Designing an antibody Fv against HypA

The target is the bacterial hydrogenase maturation factor HypA: MHEMAIAQSIIEIVEREARKHNSSGVRKVKVQIGEFSGVVKEALEFSFEIAKSGTVAENAELEIEIVEFKARCKVCGFEINGVDDFNLFCSRCGDPMEIVSGREMRVEYIEIE

The starting Fv, numbered sequentially along each of VH and VL, is: VH: QVQLQQSGADLVRPGASVKLSCTASGFTITGYHIHWVKQRPEQGLEWIGRIYPGFGNTKYAPKFQDKATLTADTSSNTAYLQLSSLTSEDTAVYYCGRPYRIASWGQGTTLTVSS VL: DIVMTQSQKLMSTSVGDRVSITCKASQIIELLLAWYQQKPGQSPKPLIYLTSRRQTGVPDRFTGSGSGTDFTLTINNVQSDDLADYFCLQSYSPTNTFGAGTKLELK

The two are predicted to dock like this:
């Protein structure tokens, strides 16, 4: 359900972008999905296959880039990457971390035919 | 390949101290938290604490604050768990691990405290 | 400390069944919940991190879900190889905590 709503939103964006370029076909849709977004990649892929039917994106390949979790301490500037360090408290000073990336859910680009 | 290799089984007397080791290969420990977990026979998993070897910072579960000391030697890429004032309650298997996306856990070290 | 409650200590099932193992946090922990599988004599095996993301090599019949305080590990089409203990772990707090575990066994 959640991923279906996201897939439908992606299709709406793709249709708007295709109209701006007077294109009737889209070959690829590139999206960014954050590690900390709660989105299940496989469920979004399934939902996109359903949502794209009868649209300008009917024959489009969905390419999903998983964006790694990244956070920075607001106090001391220490940064962590999401690879094996999902820690919301700074290892140097103990203050809360600010999430810099990993919550993304956006269309990066499309490729038209 | 990310791996953690733990020291072998140990048999110690009550009242003694022991230092268990956990050597990493396939990554450098200074960029990650290394966690330690205790499991007594036929019991669940208990989180002991973690160390960030890059800064030497530690966090402990309250139960282990006065029992465990976590250290690391970055030159040998090895983390250590020291347990003090051993009693029969410390008889357990001890695991070290790097959790999250590329999780890797050691094979465990069996510690037996026997009079 | 954040208490993680696995109210089901023991669950009996049959091969082919769907089972759901629950884990409840004493406070909101966002998505910072992991699941581990453990068979006798073995190290804990990571299954799920960030509530719903499968570790590499974990079959897709294992799914994680939940939010806030209520989390679930679902095993579809249970295989005999899935008979094990299952533990949840929160990493929201700097002091992590495990649930007490749920044993899955055959009827």
């Amino acid at each position: 359900m959640h991923e279906m709503a996201i897939a439908q939103s992606i299709i709406e964006i793709v249709e708007r972008e295709a109209r701006k370029h007077n294109s009737s076909g889209v070959r690829k849709v590139k999206v960014q999905i954050g590690e900390f977004s709660g989105v299940v990649k496989e469920a979004l892929e399934f939902s996109f296959e359903i949502a794209k039917s009868g649209t300008v994106a009917e024959n489009a390949e969905l390419e999903i880039e998983i964006v790694e979790f990244k956070a920075r301490c607001k106090v001391c500037g220490f940064e962590i990457n999401g690879v094996d360090d999902f820690n919301l408290f700074c290892s140097r000073c103990g203050d809360p971390m600010e999430i810099v990336s990993g919550r993304e859910m956006r269309v990066e680009y499309i490729e038209i035919e | 390949q990310v791996q953690l290799q733990q020291s072998g089984a140990d048999l110690v007397r009550p009242g003694a101290s022991v230092k268990l080791s956990c050597t990493a290969s396939g990554f450098t420990i200074t960029g990650y938290h290394i966690h330690w977990v205790k499991q007594r026979p036929e019991q669940g998993l208990e989180w002991i604490g973690r160390i960030y070897p890059g800064f030497g910072n530690t966090k402990y579960a309250p139960k282990f604050q006065d029992k465990a000391t976590l250290t690391a030697d970055t030159s040998s890429n090895t983390a250590y768990l020291q347990l003090s004032s051993l009693t029969s309650e410390d008889t357990a298997v001890y695991y070290c691990g790097r959790p999250y996306r590329i999780a890797s856990w050691g094979q465990g070290t069996t510690l037996t405290v026997s009079s | 400390d954040i208490v993680m409650t696995q109210s089901q200590k023991l669950m009996s099932t049959s091969v082919g069944d769907r089972v759901s193992i629950t884990c409840k946090a004493s406070q909101i922990i966002e998505l910072l919940l992991a699941w581990y599988q453990q068979k006798p004599g073995q190290s804990p095996k990571p299954l799920i991190y960030l509530t719903s993301r499968r570790q590499t090599g974990v079959p897709d019949r294992f799914t994680g879900s939940g939010s806030g305080t209520d989390f679930t590990l679902t095993i579809n089409n249970v295989q005999s190889d899935d008979l094990a203990d299952y533990f949840c772990l929160q990493s929201y707090s700097p002091t992590n905590t495990f649930g007490a575990g749920t044993k899955l066994e055959l009827k």

All structures and binding outcomes here are computed, not measured.

1. How do leucine in place of VH Phe55, valine in place of VH Ile102 and alanine in place of VL Leu31 together affect recognition? Predicted recognition suffers badly. In the starting design, Phe55 lies against the target's Phe78, Ser91 and Arg92, Ile102 hydrogen-bonds through its backbone to target Asp84, and Leu31 covers target Phe36 and Gly38. The variant has no reliable pose. Each substitution trims a hydrophobic side chain, which may cost packing, but none can be blamed individually.

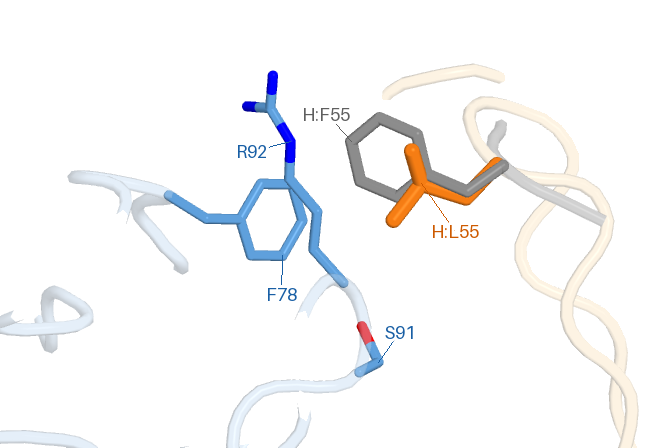
Leucine in place of VH Phe55 near target Phe78, Ser91 and Arg92, with the old side chain gray, the new one orange and the target's residues blue. In every panel, a dashed line is a polar contact in that particular model; some don't hold up in repeat predictions, and the text doesn't count them.

2. With phenylalanine in place of VL Leu50, how well does the Fv bind? Probably less well than the parent sequence, which is still the starting design. Leu50, in CDR-L2, nestles against the target's Glu35, Phe36 and Phe86. A ring might seem good company for these aromatics, but no convincing complex emerges, perhaps because it is too bulky for the space.

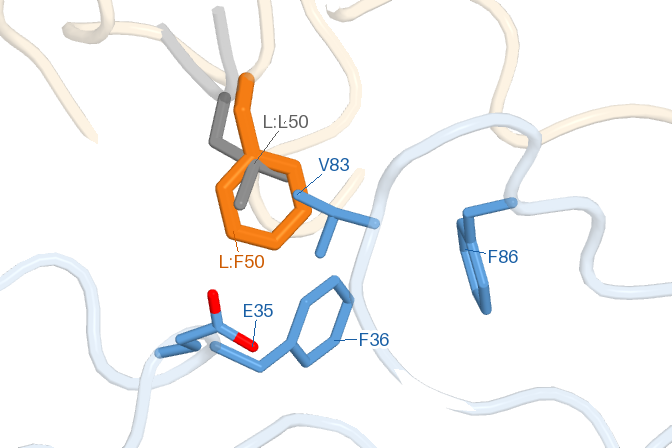
Phenylalanine in place of VL Leu50, with target Glu35, Phe36, Val83 and Phe86.

3. Does proline in place of VL Leu50 compromise recognition? Yes, severely, according to the prediction, and the binding pose is uncertain. Proline lacks leucine's reach toward target Phe36 and Phe86. It also constrains the backbone, so it may distort the loop as well as give up packing.

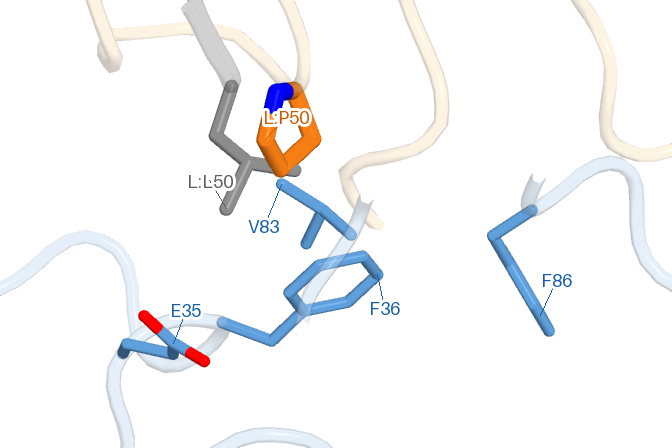
Proline in place of VL Leu50, with target Glu35, Phe36, Val83 and Phe86.

4. Is valine in place of VH Arg98 worth pursuing? No, it is predicted to bind worse. Arg98, at the base of CDR-H3, rests against the target's Asp84 and forms a salt bridge with it. The variant cannot be placed with confidence. Short, neutral valine offers nothing to a carboxylate, so lost charge or reach is a plausible cause.

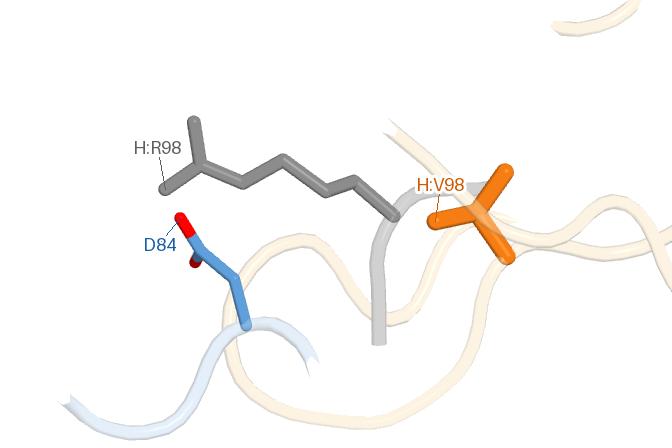
Valine in place of VH Arg98, with target Asp84.

5. Is binding gained or reduced with glutamine in place of VL Pro94? Gained, the model suggests. Pro94, in CDR-L3, leans on the target's Phe89. Glutamine keeps that contact and adds a hydrogen bond to the backbone of target Gly94, something proline's side chain cannot do. Adding a polar contact without giving up packing may explain the gain. This design becomes the parent sequence.

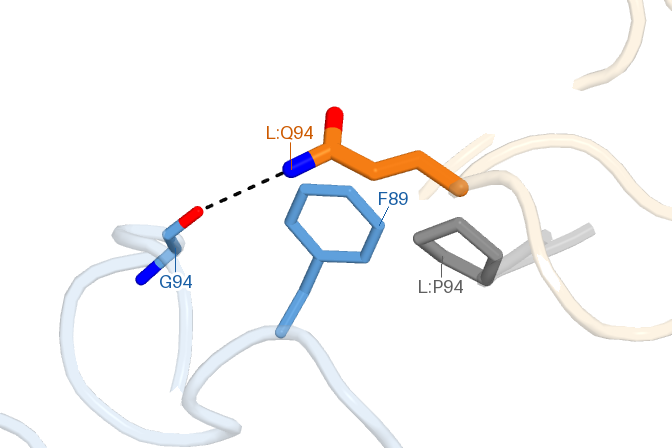
Glutamine in place of VL Pro94, with target Phe89 and Gly94.

6. What does serine in place of VL Leu50 do to recognition? Predicted recognition suffers. Leucine's packing on the target's Phe36 and Phe86 gives way to a contact with Val83. Nearby, VH Tyr100 leaves target Phe86 for Asn81 and Gly82, and a new hydrogen bond from VL Tyr49 to target Glu35 evidently does not compensate. With phenylalanine, proline and serine all faring worse, position 50 seems to need leucine's shape as well as its hydrophobicity.

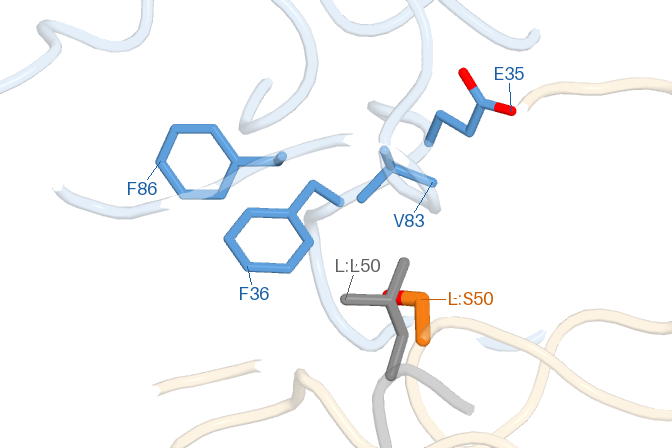
Serine in place of VL Leu50, with target Glu35, Phe36, Val83 and Phe86.

7. With alanine in place of VH Asn57, how well does the Fv bind? Probably about as well as before. Asn57, in CDR-H2, hydrogen-bonds to the backbone of the target's Ser91 and Arg92, whereas alanine only grazes Ser91. Those bonds appear to contribute little overall, perhaps because water satisfies the same groups just as well. The parent sequence keeps asparagine.

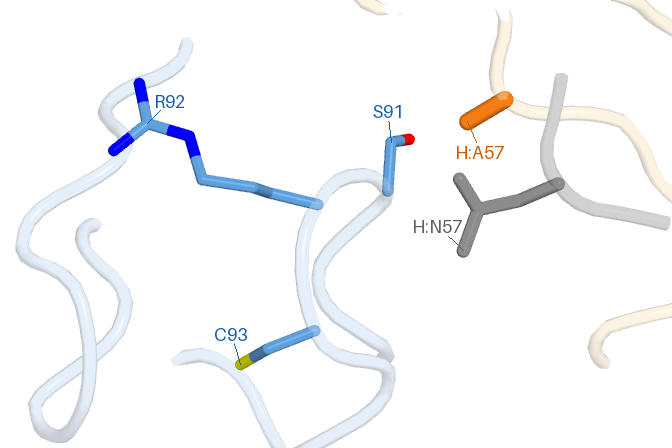
Alanine in place of VH Asn57, with target Ser91, Arg92 and Cys93.

8. Does phenylalanine in place of VH Asn57 compromise recognition? No, predicted recognition improves. The hydrogen bonds go again, but this time a broad ring lies across the target's Ser91, Cys93 and Gly94. Since glycine leaves the backbone exposed, a flat side chain can approach closely. Alongside the alanine result, this suggests that covering the loop is worth more than hydrogen-bonding to it. Phe57 joins the parent sequence.

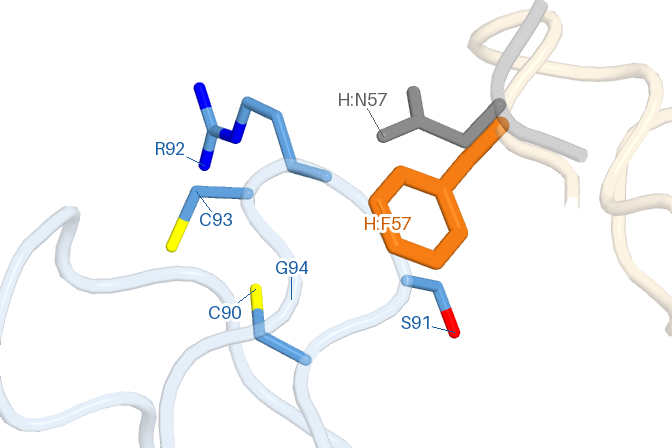
Phenylalanine in place of VH Asn57, with the target loop from Cys90 to Gly94.

9. Is a design with histidine in place of VH Arg101, tyrosine in place of VH Ile102 and phenylalanine in place of VL Gln94 worth pursuing? No, it is predicted to bind far worse. In the parent sequence, Arg101 forms salt bridges with the target's Glu35 and Asp84, the backbones of Arg101 and Ile102 hydrogen-bond to Asp84, and Gln94 touches target Phe89. The variant finds no dependable pose. Shorter, mostly neutral histidine is a poor stand-in for arginine near acids, but either added aromatic could also be responsible.

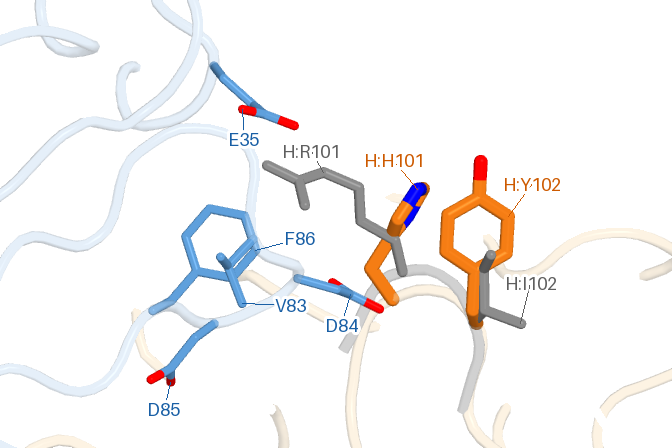
Histidine in place of VH Arg101 and tyrosine in place of VH Ile102, laid onto the parent sequence's pose near target Glu35 and Val83 to Phe86.

10. Is binding gained or reduced with leucine in place of VL Tyr92? Greatly reduced, in the prediction. Tyr92, in CDR-L3, presses against the target's Leu88, while leucine merely brushes Leu88 and Phe89. VH Arg101 gains a hydrogen bond to the backbone of target Gly82, to little avail. Hydrophobicity alone seems insufficient here, and the ring's reach and flat face probably matter.

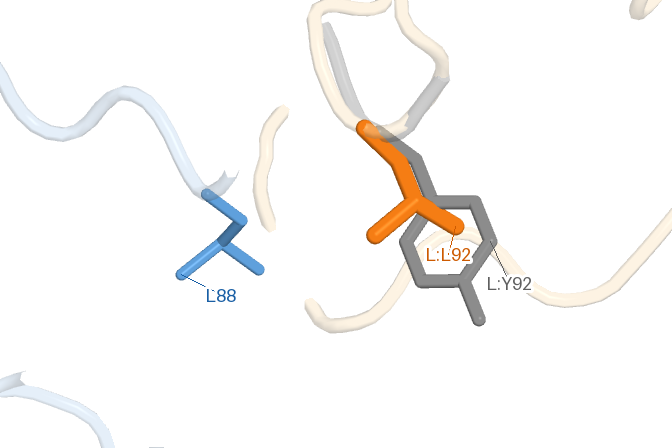
Leucine in place of VL Tyr92, with target Leu88.

11. How do leucine in place of VH Ile102, proline in place of VL Leu32 and glutamine in place of VL Arg53 affect recognition? Predicted recognition improves. Position 102 loses its backbone hydrogen bond to the target's Asp84. Position 32 keeps target Phe36 but lets go of Leu88. Position 53 trades its contacts with target Glu35 for a hydrogen bond to the backbone of Val39. These contacts do not readily explain the gain, and no single substitution can take credit. All three enter the parent sequence.

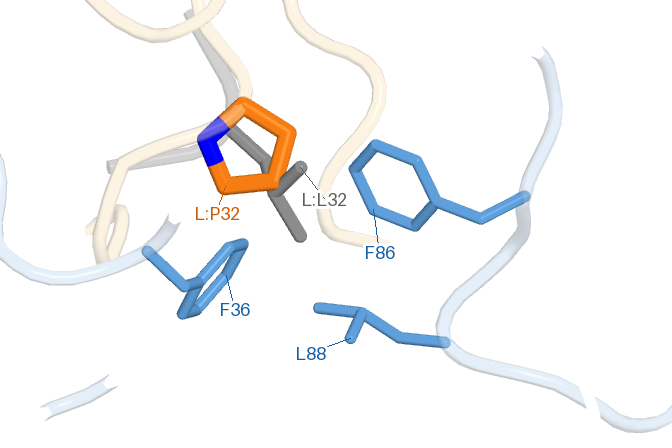
Proline in place of VL Leu32, with target Phe36, Phe86 and Leu88.

12. With tryptophan in place of VH Tyr32, glutamate in place of VH Arg50 and histidine in place of VL Tyr49, how well does the Fv bind? Probably far less well than before. Tyr32 sits against the target's Asp85, Arg50 skims target Asn87 and Phe89, and the framework residue Tyr49 just reaches target Val83. No trustworthy pose remains. Reversing a charge near an acidic loop could hurt, as could tryptophan's bulk, but the effects cannot be separated.

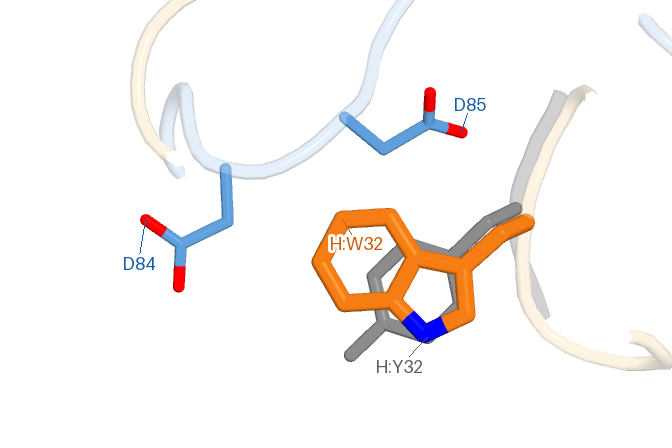
Tryptophan in place of VH Tyr32, laid onto the parent sequence's pose near target Asp84 and Asp85.

13. Does methionine in place of VH Tyr100 compromise recognition? No, predicted recognition is essentially unaffected. Both side chains rest on the target's Phe86 from CDR-H3. Flexible methionine often fits well against aromatic rings, so this spot seems to need nonpolar contact more than tyrosine specifically. The parent sequence retains Tyr100.

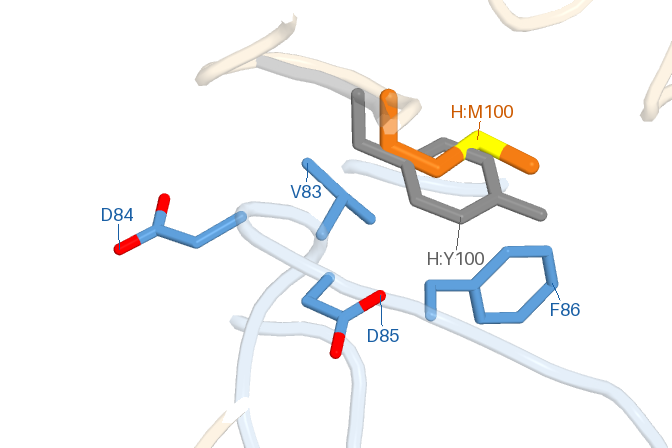
Methionine in place of VH Tyr100, with target Val83, Asp84, Asp85 and Phe86.

14. Is lysine in place of VH Tyr32 worth pursuing? Not for binding, which is predicted to stay about the same. Like tyrosine, lysine lies against the target's Asp85 from CDR-H1, but no salt bridge appears. Placing opposite charges side by side does not guarantee a gain. VL Gln94 recovers its intermittent hydrogen bond to target Gly94 without evident benefit, and Tyr32 stays.

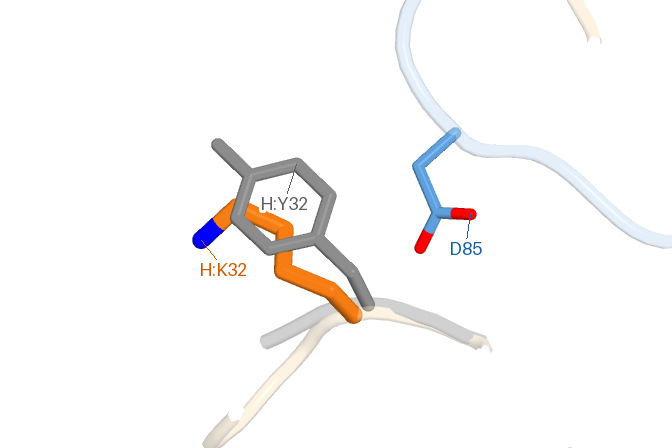
Lysine in place of VH Tyr32, with target Asp85.

15. Is binding gained or reduced with lysine in place of VH Arg98? Neither, as modelled. In the current parent sequence, Arg98 has only a glancing contact with the target's Asp84, and lysine behaves likewise. Given valine's poorer showing on the starting design, a long, positive side chain may be useful here even without a steady salt bridge. Arg98 is kept.

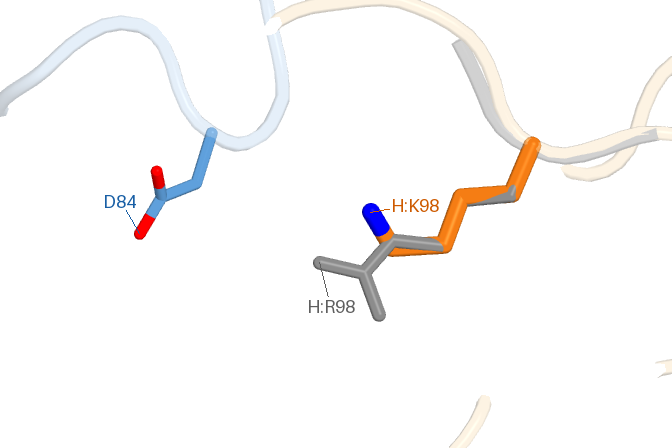
Lysine in place of VH Arg98, with target Asp84.

16. What does leucine in place of VH Pro99 do to recognition? Predicted recognition improves. Proline hardly touches the target's Asp84, and leucine only brushes Asp84 and Asp85. The clearer changes lie elsewhere: VH His33 gains packing on target Phe86 and Asn87, and VH Arg50 hydrogen-bonds to Asn87. Replacing proline may let CDR-H3 settle so that neighbouring loops fit more closely. Leu99 is carried forward.

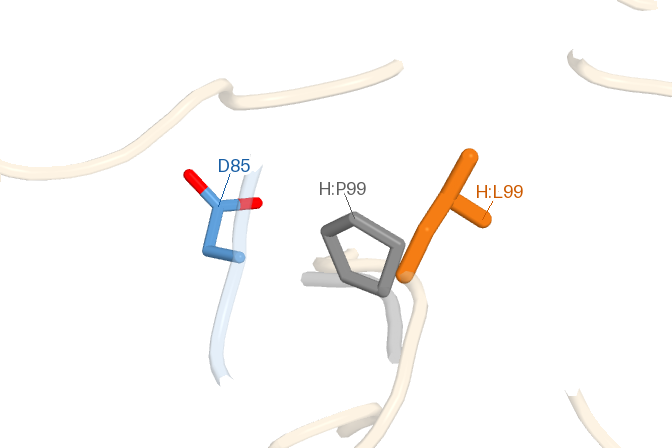
Leucine in place of VH Pro99, with target Asp85.

The best design carries VH Phe57, Leu99 and Leu102 with VL Pro32, Gln53 and Gln94. It has a confidently modelled interface and is predicted to bind far better than the starting Fv.

Its sequence is: VH: QVQLQQSGADLVRPGASVKLSCTASGFTITGYHIHWVKQRPEQGLEWIGRIYPGFGFTKYAPKFQDKATLTADTSSNTAYLQLSSLTSEDTAVYYCGRLYRLASWGQGTTLTVSS VL: DIVMTQSQKLMSTSVGDRVSITCKASQIIELPLAWYQQKPGQSPKPLIYLTSQRQTGVPDRFTGSGSGTDFTLTINNVQSDDLADYFCLQSYSQTNTFGAGTKLELK

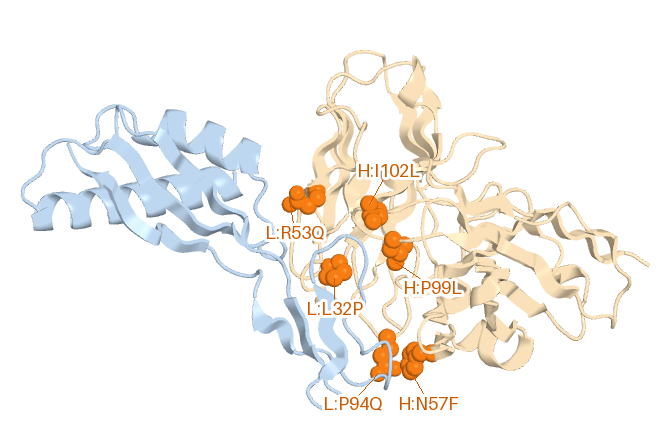
The whole final complex, with the target pale blue, the Fv pale orange and the side chains that differ from the start as orange spheres.

So what does HypA want from a binder? The predictions favor well-fitted nonpolar cover on its hydrophobic loop residues: leucine at VL 50 against target Phe36 and Phe86, tyrosine at VL 92 against target Leu88, and tyrosine or methionine at VH 100 against target Phe86. They favor a ring at VH 57 over target Ser91, Cys93 and Gly94, next to VH Tyr52 and Phe55 on target Phe78. Glutamine suits VL 94, beside target Phe89.

Around the target's Asp84, Asp85 and Asn87, the modelled interface is polar. VH Arg101 supplies a salt bridge, the backbone of VH 101 and 102 grips target Val83 and Asp84, and VH His33 and Arg50 add hydrogen bonds, although none of these positions was varied alone. Arginine or lysine serves at VH 98, and leucine is preferred to proline at VH 99.

The predictions argue against phenylalanine, proline or serine at VL 50, leucine at VL 92 and valine at VH 98. More tentatively, since these changes came only in combinations, they discourage trimming VH Phe55 and VL Leu31 or removing the positive charges at VH 50 and 101.